The target was an archaeal OB domain-containing protein: MANKRARRRGILKSSVQRLQVKDLKPNRPINRLDLIVLRVYPRRLIYSETYTGPVAAACGRDETGLVGIILWNEQIDLIRIGDIIRFESGWCQMRDGELVVSTGLHGKLRIIDR

The starting binder was a 71-residue miniprotein: QPPAFFFSDKEFIAFFSSKEELKELEKLLGLVKRRAKRGSADPKIIQRLIKALEELLQYWKEEYEKKKKKN

Here is the predicted structure of the unmutated complex.
């Protein structure tokens, strides 16, 4: 849980509002989301209109719930089980009845604790 | 546009349903706690996530015990 007072100061100066897993909605952008990575599944090659390359599913959570994660290309080798990661300008969608998050087209993913 | 999701619900969920997978979760919790002792840039986020992992571990331990009783 982020300190509400500190978060309000961050909004005023430079940061975007942090979402929690419980707040995610399908087909919506993610301003900021912090998750711990619980599992990463084996990668697979995908051929689509917008992306050709390796993709892996992963599972992560915050204090409010579990969510699926889609990792693309170099992200797969960057991310490890146990990392605390941050999505910025990410994307949330519904797949097979589960919410999943990814960087989408323009988002960023980084490790904030390892 | 992300590609079509290619994992089934069973693959995504079943990770924490066996004794071996529960042990992996316990190991993960231990790792995160050790990292927190070394210090971090954001200890409040780490402590929130430690609590989340402890709750997850307790939930899956209880689910595992229910499955054993049904069998």
């Amino acid at each position: 849980m982020a300190n509400k007072r500190a978060r309000r100061r961050g909004i005023l100066k430079s940061s975007v509002q942090r979402l929690q897993v419980k707040d995610l909605k399908p087909n919506r952008p993610i301003n900021r989301l912090d998750l711990i990575v619980l599992r990463v599944y084996p990668r697979r090659l995908i051929y689509s209109e917008t992306y050709t390359g390796p993709v892996a599913a992963a599972c992560g959570r915050d204090e409010t719930g579990l969510v699926g994660i889609i990792l693309w290309n170099e992200q797969i080798d960057l991310i490890r089980i146990g990392d605390i990661i941050r999505f910025e300008s990410g994307w949330c969608q519904m797949r097979d009845g589960e919410l999943v998050v990814s960087t989408g087209l323009h988002g960023k993913l980084r490790i904030i604790d390892r | 546009q992300p590609p079509a999701f290619f994992f089934s619900d069973k693959e995504f969920i079943a990770f924490f349903s066996s004794k071996e997978e529960l042990k992996e979760l316990e190991k993960l919790l231990g790792l995160v706690k050790r990292r927190a002792k070394r210090g971090s840039a954001d200890p409040k986020i780490i402590q929130r996530l430690i609590k989340a992992l402890e709750e997850l571990l307790q939930y899956w331990k209880e689910e595992y015990e229910k499955k054993k009783k049904k069998n």

The site lay mostly on the target's strands. The binder's phenylalanine-rich N-terminal loop ran across target Tyr41, Ala57, Cys59 and Val100, while its two helices covered target Ile36, Leu38 and Ile84 and reached the charged residues around them. All structures here were computer models, and the binding outcomes were predicted from them rather than measured. Each round altered the best design so far, called the incumbent.

Round 1 combined F6L, F15M, I45K and L49D. Binder Phe15 had rested on target Arg39, and Leu49 on Asp62 and Ile84, while Phe6 and Ile45 made only glancing contact. Once these changes were in the sequence, predicted affinity was far lower. No reliable pose emerged, though placing an aspartate beside target Asp62 may have caused repulsion.

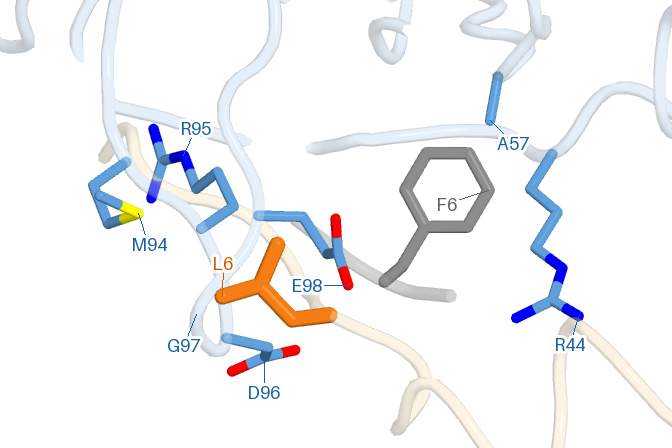
F6L is overlaid on the earlier pose, with the old side chain gray, the new one orange, and target residues including Arg44, Ala57 and Arg95 blue. Only one of the repeated predictions is pictured each time, with dashes for its possible hydrogen bonds; the text follows the consensus of the predictions, so the two can differ.

Round 2 tried F6N, L28A, R35D and I46M. Binder Leu28 had touched target Leu38, Ile46 had touched Ile84, and Arg35 had formed a salt bridge with Asp113. For predicted binding, the set was very harmful. The binder could not be placed confidently, but reversing the charge opposite target Asp113 was one plausible cost.

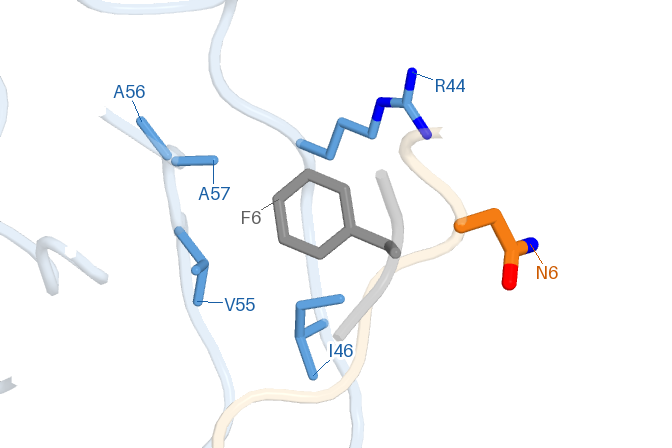
F6N is overlaid on the earlier pose near target Arg44, Ile46 and Ala57.

Round 3 brought Q1S, F6Y, S40R and L56K. Of the old residues, only Leu56 had made firm contact, with target Arg61. Placed in the incumbent, these changes shifted predicted binding sharply for the worse. Without a dependable pose, the cause remained open.

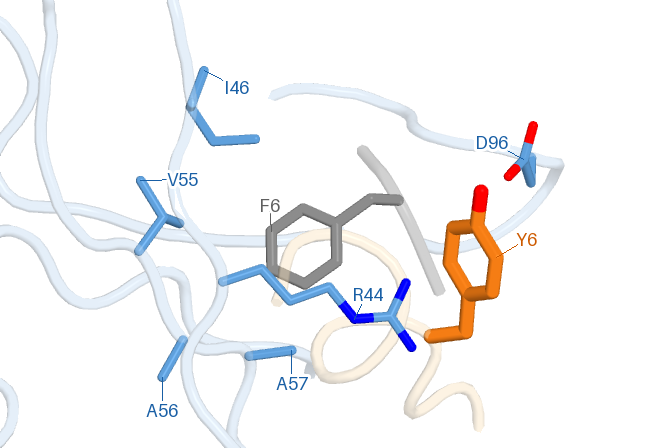
F6Y is overlaid on the earlier pose near target Arg44, Val55 and Asp96.

Round 4 introduced A4K, F6D, F15V and I45Y. Binder Ala4 had lacked a partner, Phe6 had grazed target Ala57, Phe15 had rested on Arg39, and Ile45 had grazed Asp34. All told, the variant was predicted to bind far more strongly, and it became the incumbent.

In a shifted pose, binder Tyr45 lay against target Arg18, Asp34, Asp62 and Glu63 and hydrogen-bonded to the Asp34 backbone. Binder Asp6 and Val15 made backbone hydrogen bonds to target Arg44 and Arg39, respectively, while Lys4 remained free. Binder Phe12 also gained contact with target Ala57 and Val100. Tyrosine's broad ring and hydroxyl probably suited its polar patch, but no single change could take the credit.

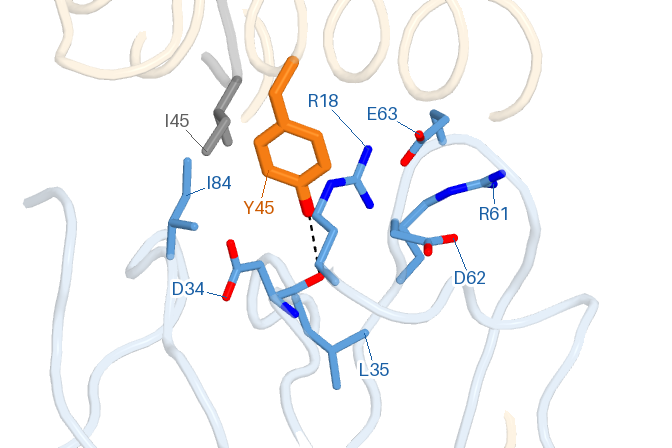
I45Y is shown among target Arg18, Asp34, Asp62 and Glu63.

Round 5 tested F5W, F7R, I13F and A52L. Binder Phe5 had nestled against target Ile46, Val55, Ile70 and Trp72, with Phe7 on Arg44 and Ala57, Ile13 on Glu98, and Ala52 on Glu63. With these changes in, computed affinity was much lower. No credible pose remained. The tryptophan may have crowded its site, or the arginine may have repelled target Arg44.

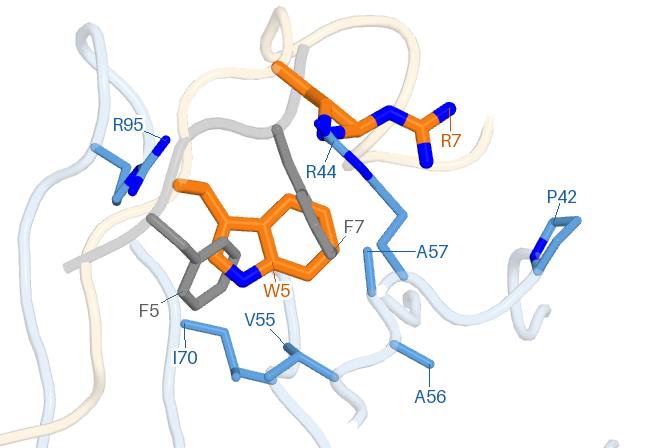
F5W and F7R are shown near target Arg44, Val55, Ala57 and Ile70.

Round 6 made F5I, D6E, F12I and F16V, all in the loop. Binder Phe12 had covered target Ala57, Gly68, Ile70, Arg95 and Val100, and Phe16 had leaned on Arg39. For modelled binding, the combination was very damaging. Binder Ile5 kept the backbone bond to target Arg95, but the other new residues only skimmed the surface, suggesting that branched side chains could not replace so much aromatic packing.

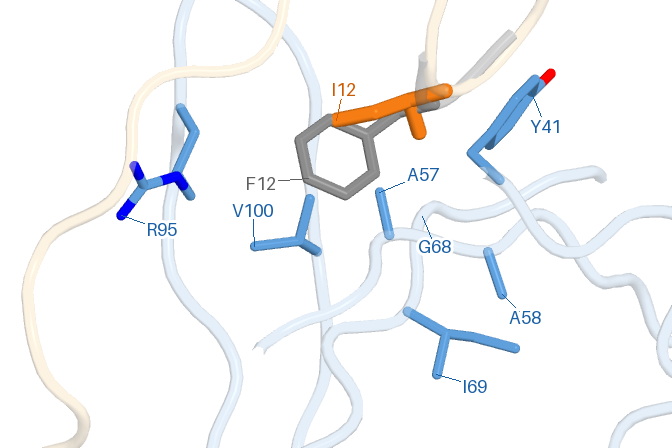
F12I is shown with target Tyr41, Ala57, Gly68 and Val100.

Round 7 paired D42Q with L56Q. Binder Asp42 had no steady partner, and Leu56 by then only brushed target Leu38 and Arg61. Placed in the incumbent, the pair shifted predicted binding favorably, and both changes were carried forward. Binder Gln42 met target Ile112, and Gln56 hydrogen-bonded to Arg61. An amide can accept a hydrogen bond from arginine where leucine cannot, and removing an acid near target Asp113 may also have helped.

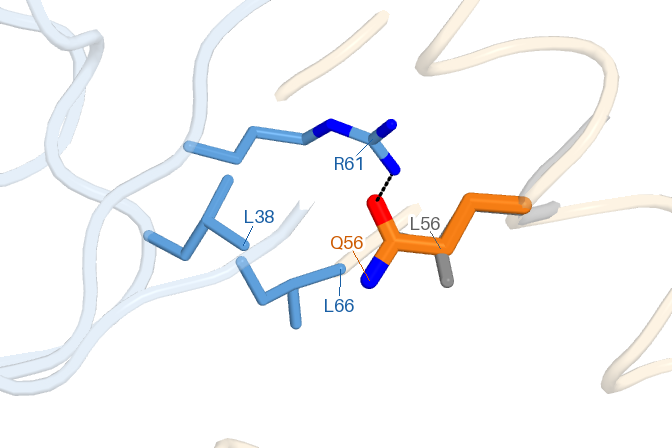
L56Q is shown beside target Leu38, Arg61 and Leu66.

Round 8 combined V15K, S40K, I46V and A52P. Binder Val15 and Ser40 had hydrogen-bonded to target Arg39 and Asp113, while Ile46 and Ala52 had touched Ile84 and Glu63. Overall, the variant was predicted to bind much more weakly. Binder Lys40 lost the hydrogen bond while the other three kept their partners, and proline probably strained the second helix.

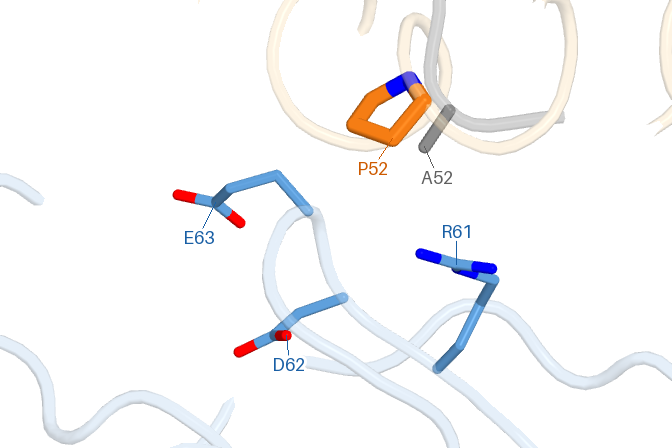
A52P is shown beside target Arg61, Asp62 and Glu63.

Round 9 tried P3F and E11T, where binder Pro3 had touched target Tyr51 and Glu11 had touched Tyr41. Once both were in, expected affinity was about the same, and the incumbent stayed. Binder Phe3 reached target Trp72 and Gly104 and made a backbone bond to Arg95, whereas Thr11 hardly met Tyr41, so gains and losses may have cancelled.

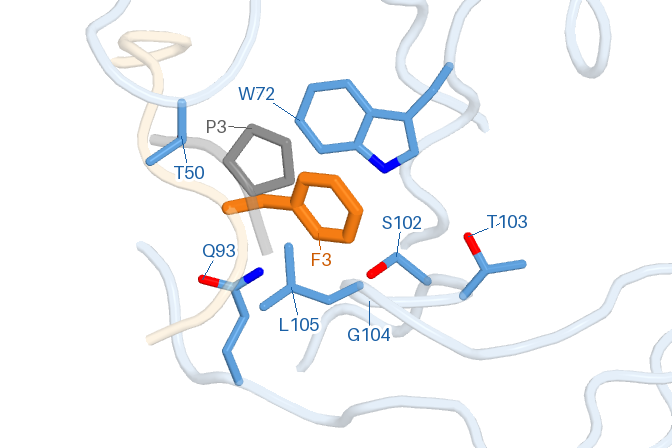
P3F is shown near target Thr50, Trp72 and Gly104.

Round 10 introduced F12V and E21M. Binder Phe12 had spanned the target patch around Ala57 and Ile70, and Glu21 had formed a salt bridge with Arg39. For predicted binding, the pair was highly detrimental. The pose moved, binder Val12 scarcely reached target Ala57, and the salt bridge vanished. Both losses probably mattered.

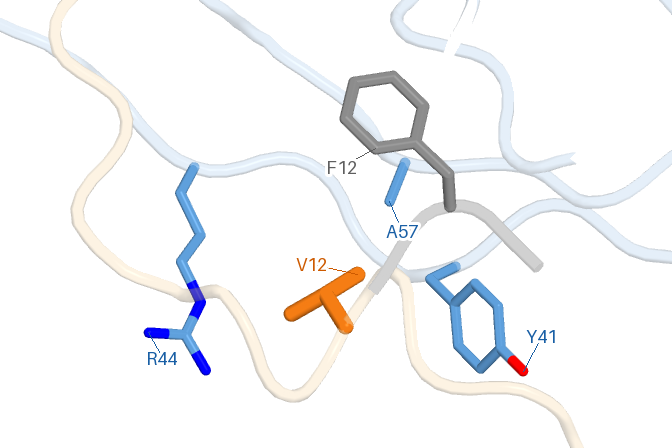
F12V is shown near target Tyr41, Arg44 and Ala57, with the old binder overlaid on the new pose.

Round 11 paired F12V with L25H, at a helix position that had no steady target contact. In the incumbent, these changes shifted computed binding unfavorably. Binder His25 also lacked a partner, while Val12 kept only target Ala57. This pointed more directly to the missing ring, although histidine might have disturbed the binder's fold.

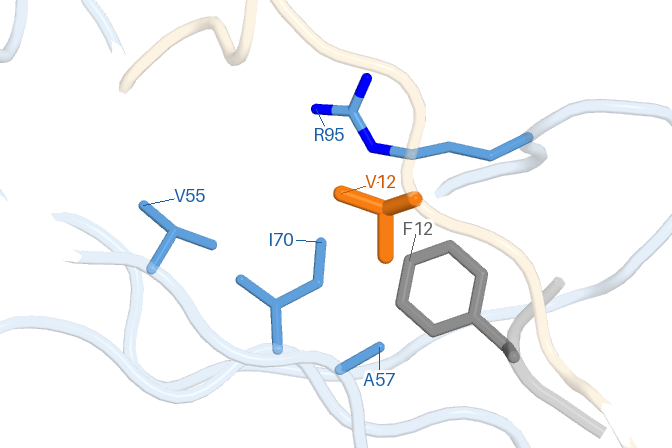
F12V is shown near target Val55, Ala57 and Ile70, with the old binder overlaid on the new pose.

Round 12 tested A14W and L53F. Binder Ala14 had sat against target Arg39 and Cys59, and Leu53 had brushed Ile36, Leu38 and Arg61. In sum, the variant bound far more weakly in the prediction. Both rings found contacts, Trp14 with target Tyr41, Cys59 and Gly68, and Phe53 with Ile36 and Leu38. However, binder Val15 lost its backbone bond to target Arg39, suggesting that added bulk unseated the loop.

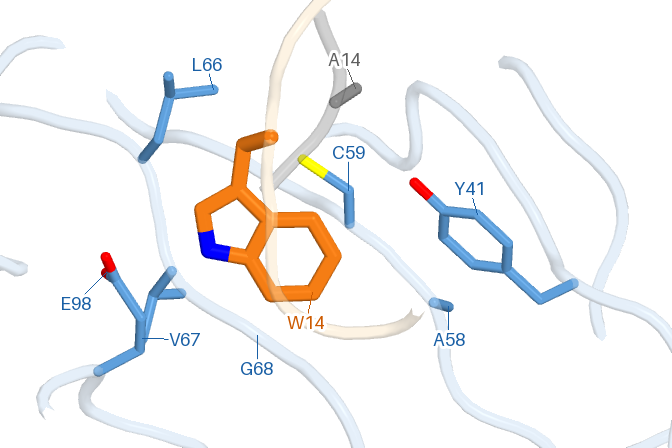
A14W is shown among target Tyr41, Cys59 and Gly68.

Round 13 joined P3F to E24D. Binder Pro3 had touched target Tyr51, and Glu24 had formed a salt bridge with Arg39. With both in the sequence, predicted affinity was lower. Binder Phe3 again found target Trp72, but Asp24 made no lasting contact. Since P3F had been tolerated in round 9, the shorter acid was the likelier cause.

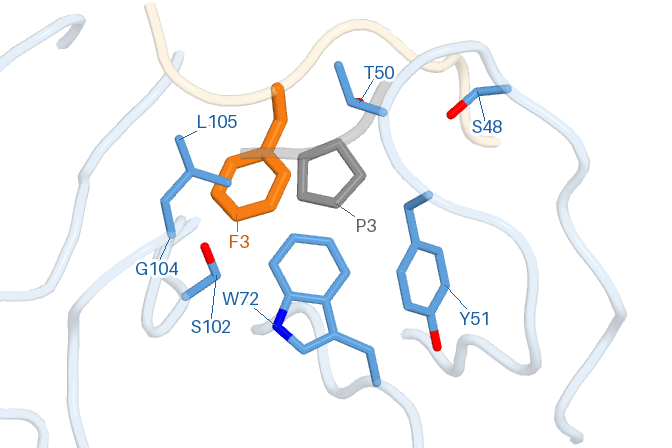
P3F is shown near target Tyr51, Trp72, Gly104 and Leu105.

Round 14 made F5Y and L28V. Binder Phe5 had lain on target Ile46, Ile70 and Arg95, and Leu28 on Leu38. For modelled binding, the pair was essentially inconsequential, and it was not kept. Binder Tyr5 touched target Ile46 and Val55 and retained the backbone bond to Arg95, while Val28 met Ile36 and Gly82. Similar side chains apparently found comparable packing.

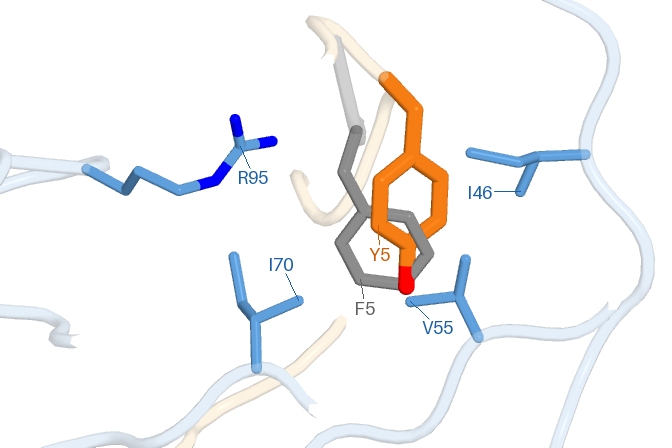
F5Y is shown with target Ile46, Val55, Ile70 and Arg95.

Round 15 brought L31V and Q56P. Binder Leu31 had grazed target Gly82, and Gln56 had hydrogen-bonded to Arg61. Added to the incumbent, they shifted predicted binding steeply downward. Binder Val31 had no stable contact, and Pro56 lost the hydrogen bond and, lacking a backbone NH, may have disrupted its helix.

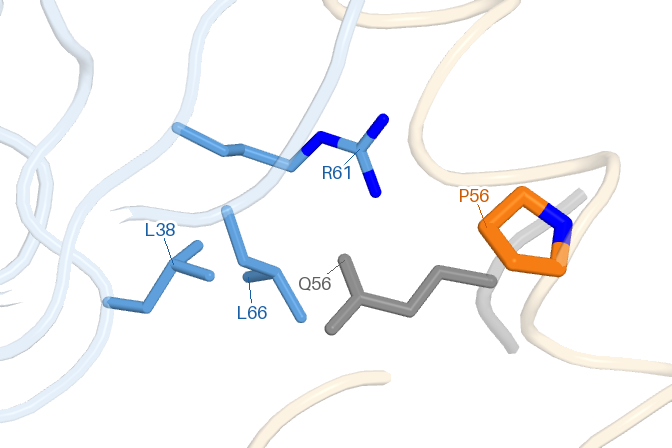
Q56P is shown beside target Leu38, Arg61 and Leu66.

Round 16 tried L28R and Q42Y, where binder Leu28 had touched target Leu38 and Gln42 had touched Ile112. All told, the variant was expected to bind far more weakly. In an altered pose, binder Tyr42 hydrogen-bonded to target Asp113, but Arg28 only skimmed Ile81. A charged side chain probably fitted that nonpolar patch poorly.

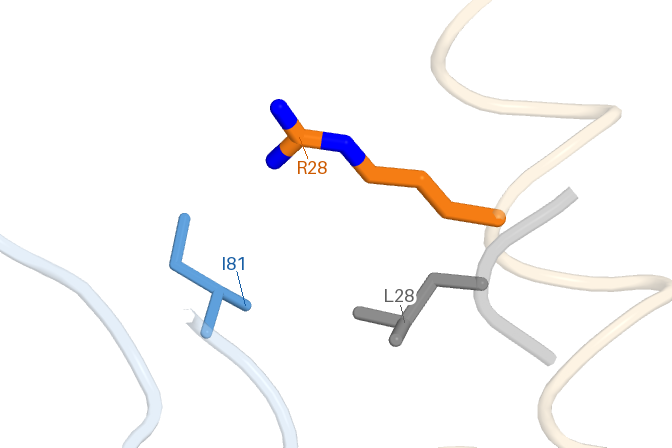
L28R is shown near target Ile81, with the old binder overlaid on the new pose.

Round 17 combined E11V and F12L. Binder Glu11 had leaned on target Tyr41, to which Phe12 had made a backbone bond alongside its broad packing. Once these changes were in, computed affinity was lower. Both new residues made only faint contact, suggesting that hydrophobicity alone could not substitute for a flat ring at position 12.

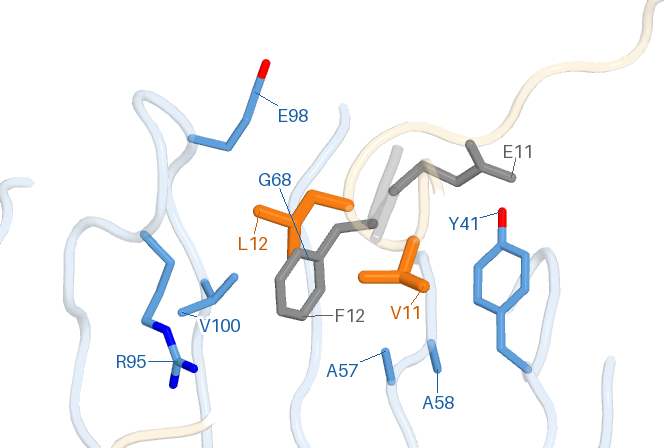
F12L and E11V are shown near target Tyr41, Ala57, Glu98 and Val100.

Round 18 introduced P2N, F7K, K10W and A41I, whose old residues had touched target Trp72, Ala57, Arg44 and Asp113, respectively. For predicted binding, the set was harmful. The pose shifted, and binder Trp10 took over target Ala57, Gly68 and Ile70 from binder Phe12, so the new ring seemed merely to displace an existing one. Binder Ile41 also lost the backbone bond to target Asp113.

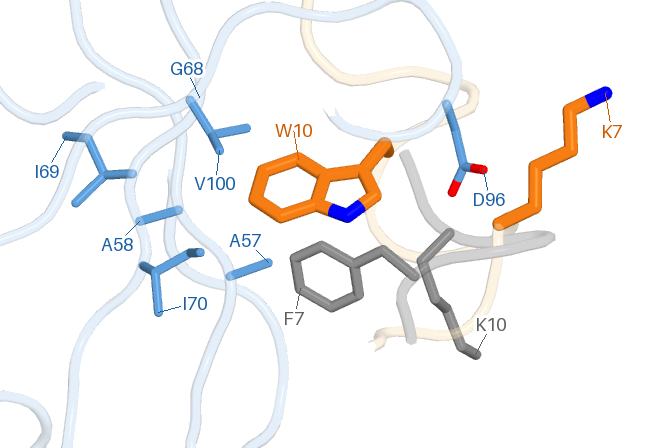
K10W and F7K are shown near target Ala57, Gly68, Ile70 and Asp96.

Round 19 tested E24Q and Y45R. Binder Glu24 had paired with target Arg39, and Tyr45 had lain on Arg18, Asp34, Asp62 and Ile84. Placed in the incumbent, the changes shifted modelled binding unfavorably. Binder Gln24 gave up the salt bridge. Binder Arg45 gained one with target Asp34 but sat near Arg18 and Arg86, whose positive charges probably offset it.

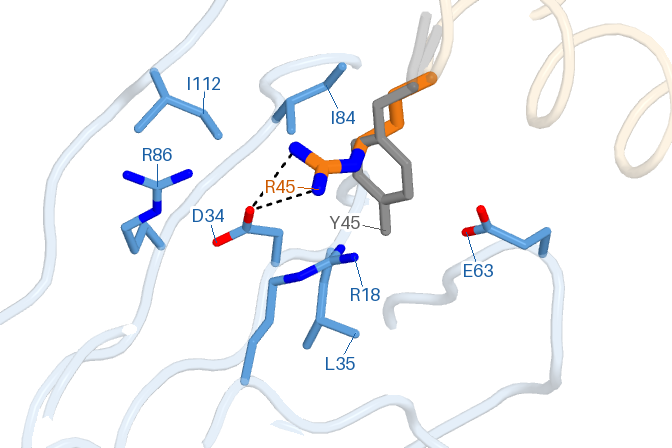
Y45R is shown among target Arg18, Asp34, Ile84 and Arg86.

The best design overall came from round 7. It carried A4K, F6D, F15V, D42Q, I45Y and L56Q, had a confidently modelled interface, and was predicted to bind far better than the start.

Its sequence was: QPPKFDFSDKEFIAVFSSKEELKELEKLLGLVKRRAKRGSAQPKYIQRLIKALEEQLQYWKEEYEKKKKKN

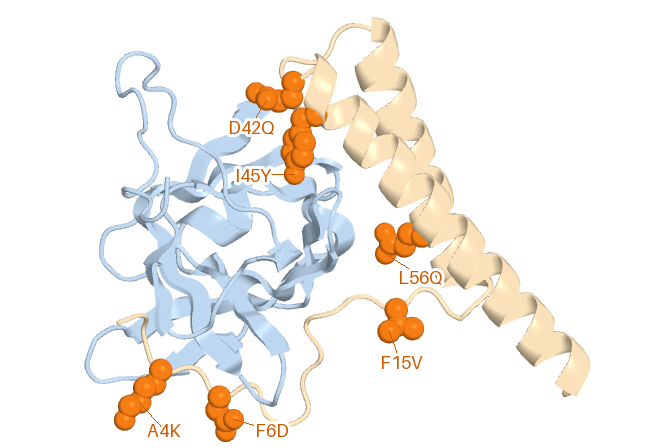
The final complex is shown with the target pale blue, the binder pale orange, and side chains that differ from the start as orange spheres.

Against this target, the predictions favored a loop held by backbone hydrogen bonds to target Arg39, Tyr41 and Arg95, with aromatic rings at binder positions 5 and 12 over the nonpolar surface around target Ile70. Tyrosine was tolerated at position 5, but every variant with an aliphatic residue at 12 fared worse. On the binder's helices, they favored nonpolar residues at 28, 32, 46 and 49, facing target Ile36, Leu38 and Ile84.

Around that core, they favored matched polar partners: binder glutamates at 21 and 24 for target Arg39, arginine at 35 and serine at 40 for Asp113, tyrosine at 45 for the patch around Asp34, and glutamine at 56 for Arg61. Because changes always came in groups, these preferences remained inferences. The things to avoid appeared to be proline in the second helix, charge at binder positions 28 or 49, positive charge beside target Arg18, and extra bulk that displaced the loop's existing contacts.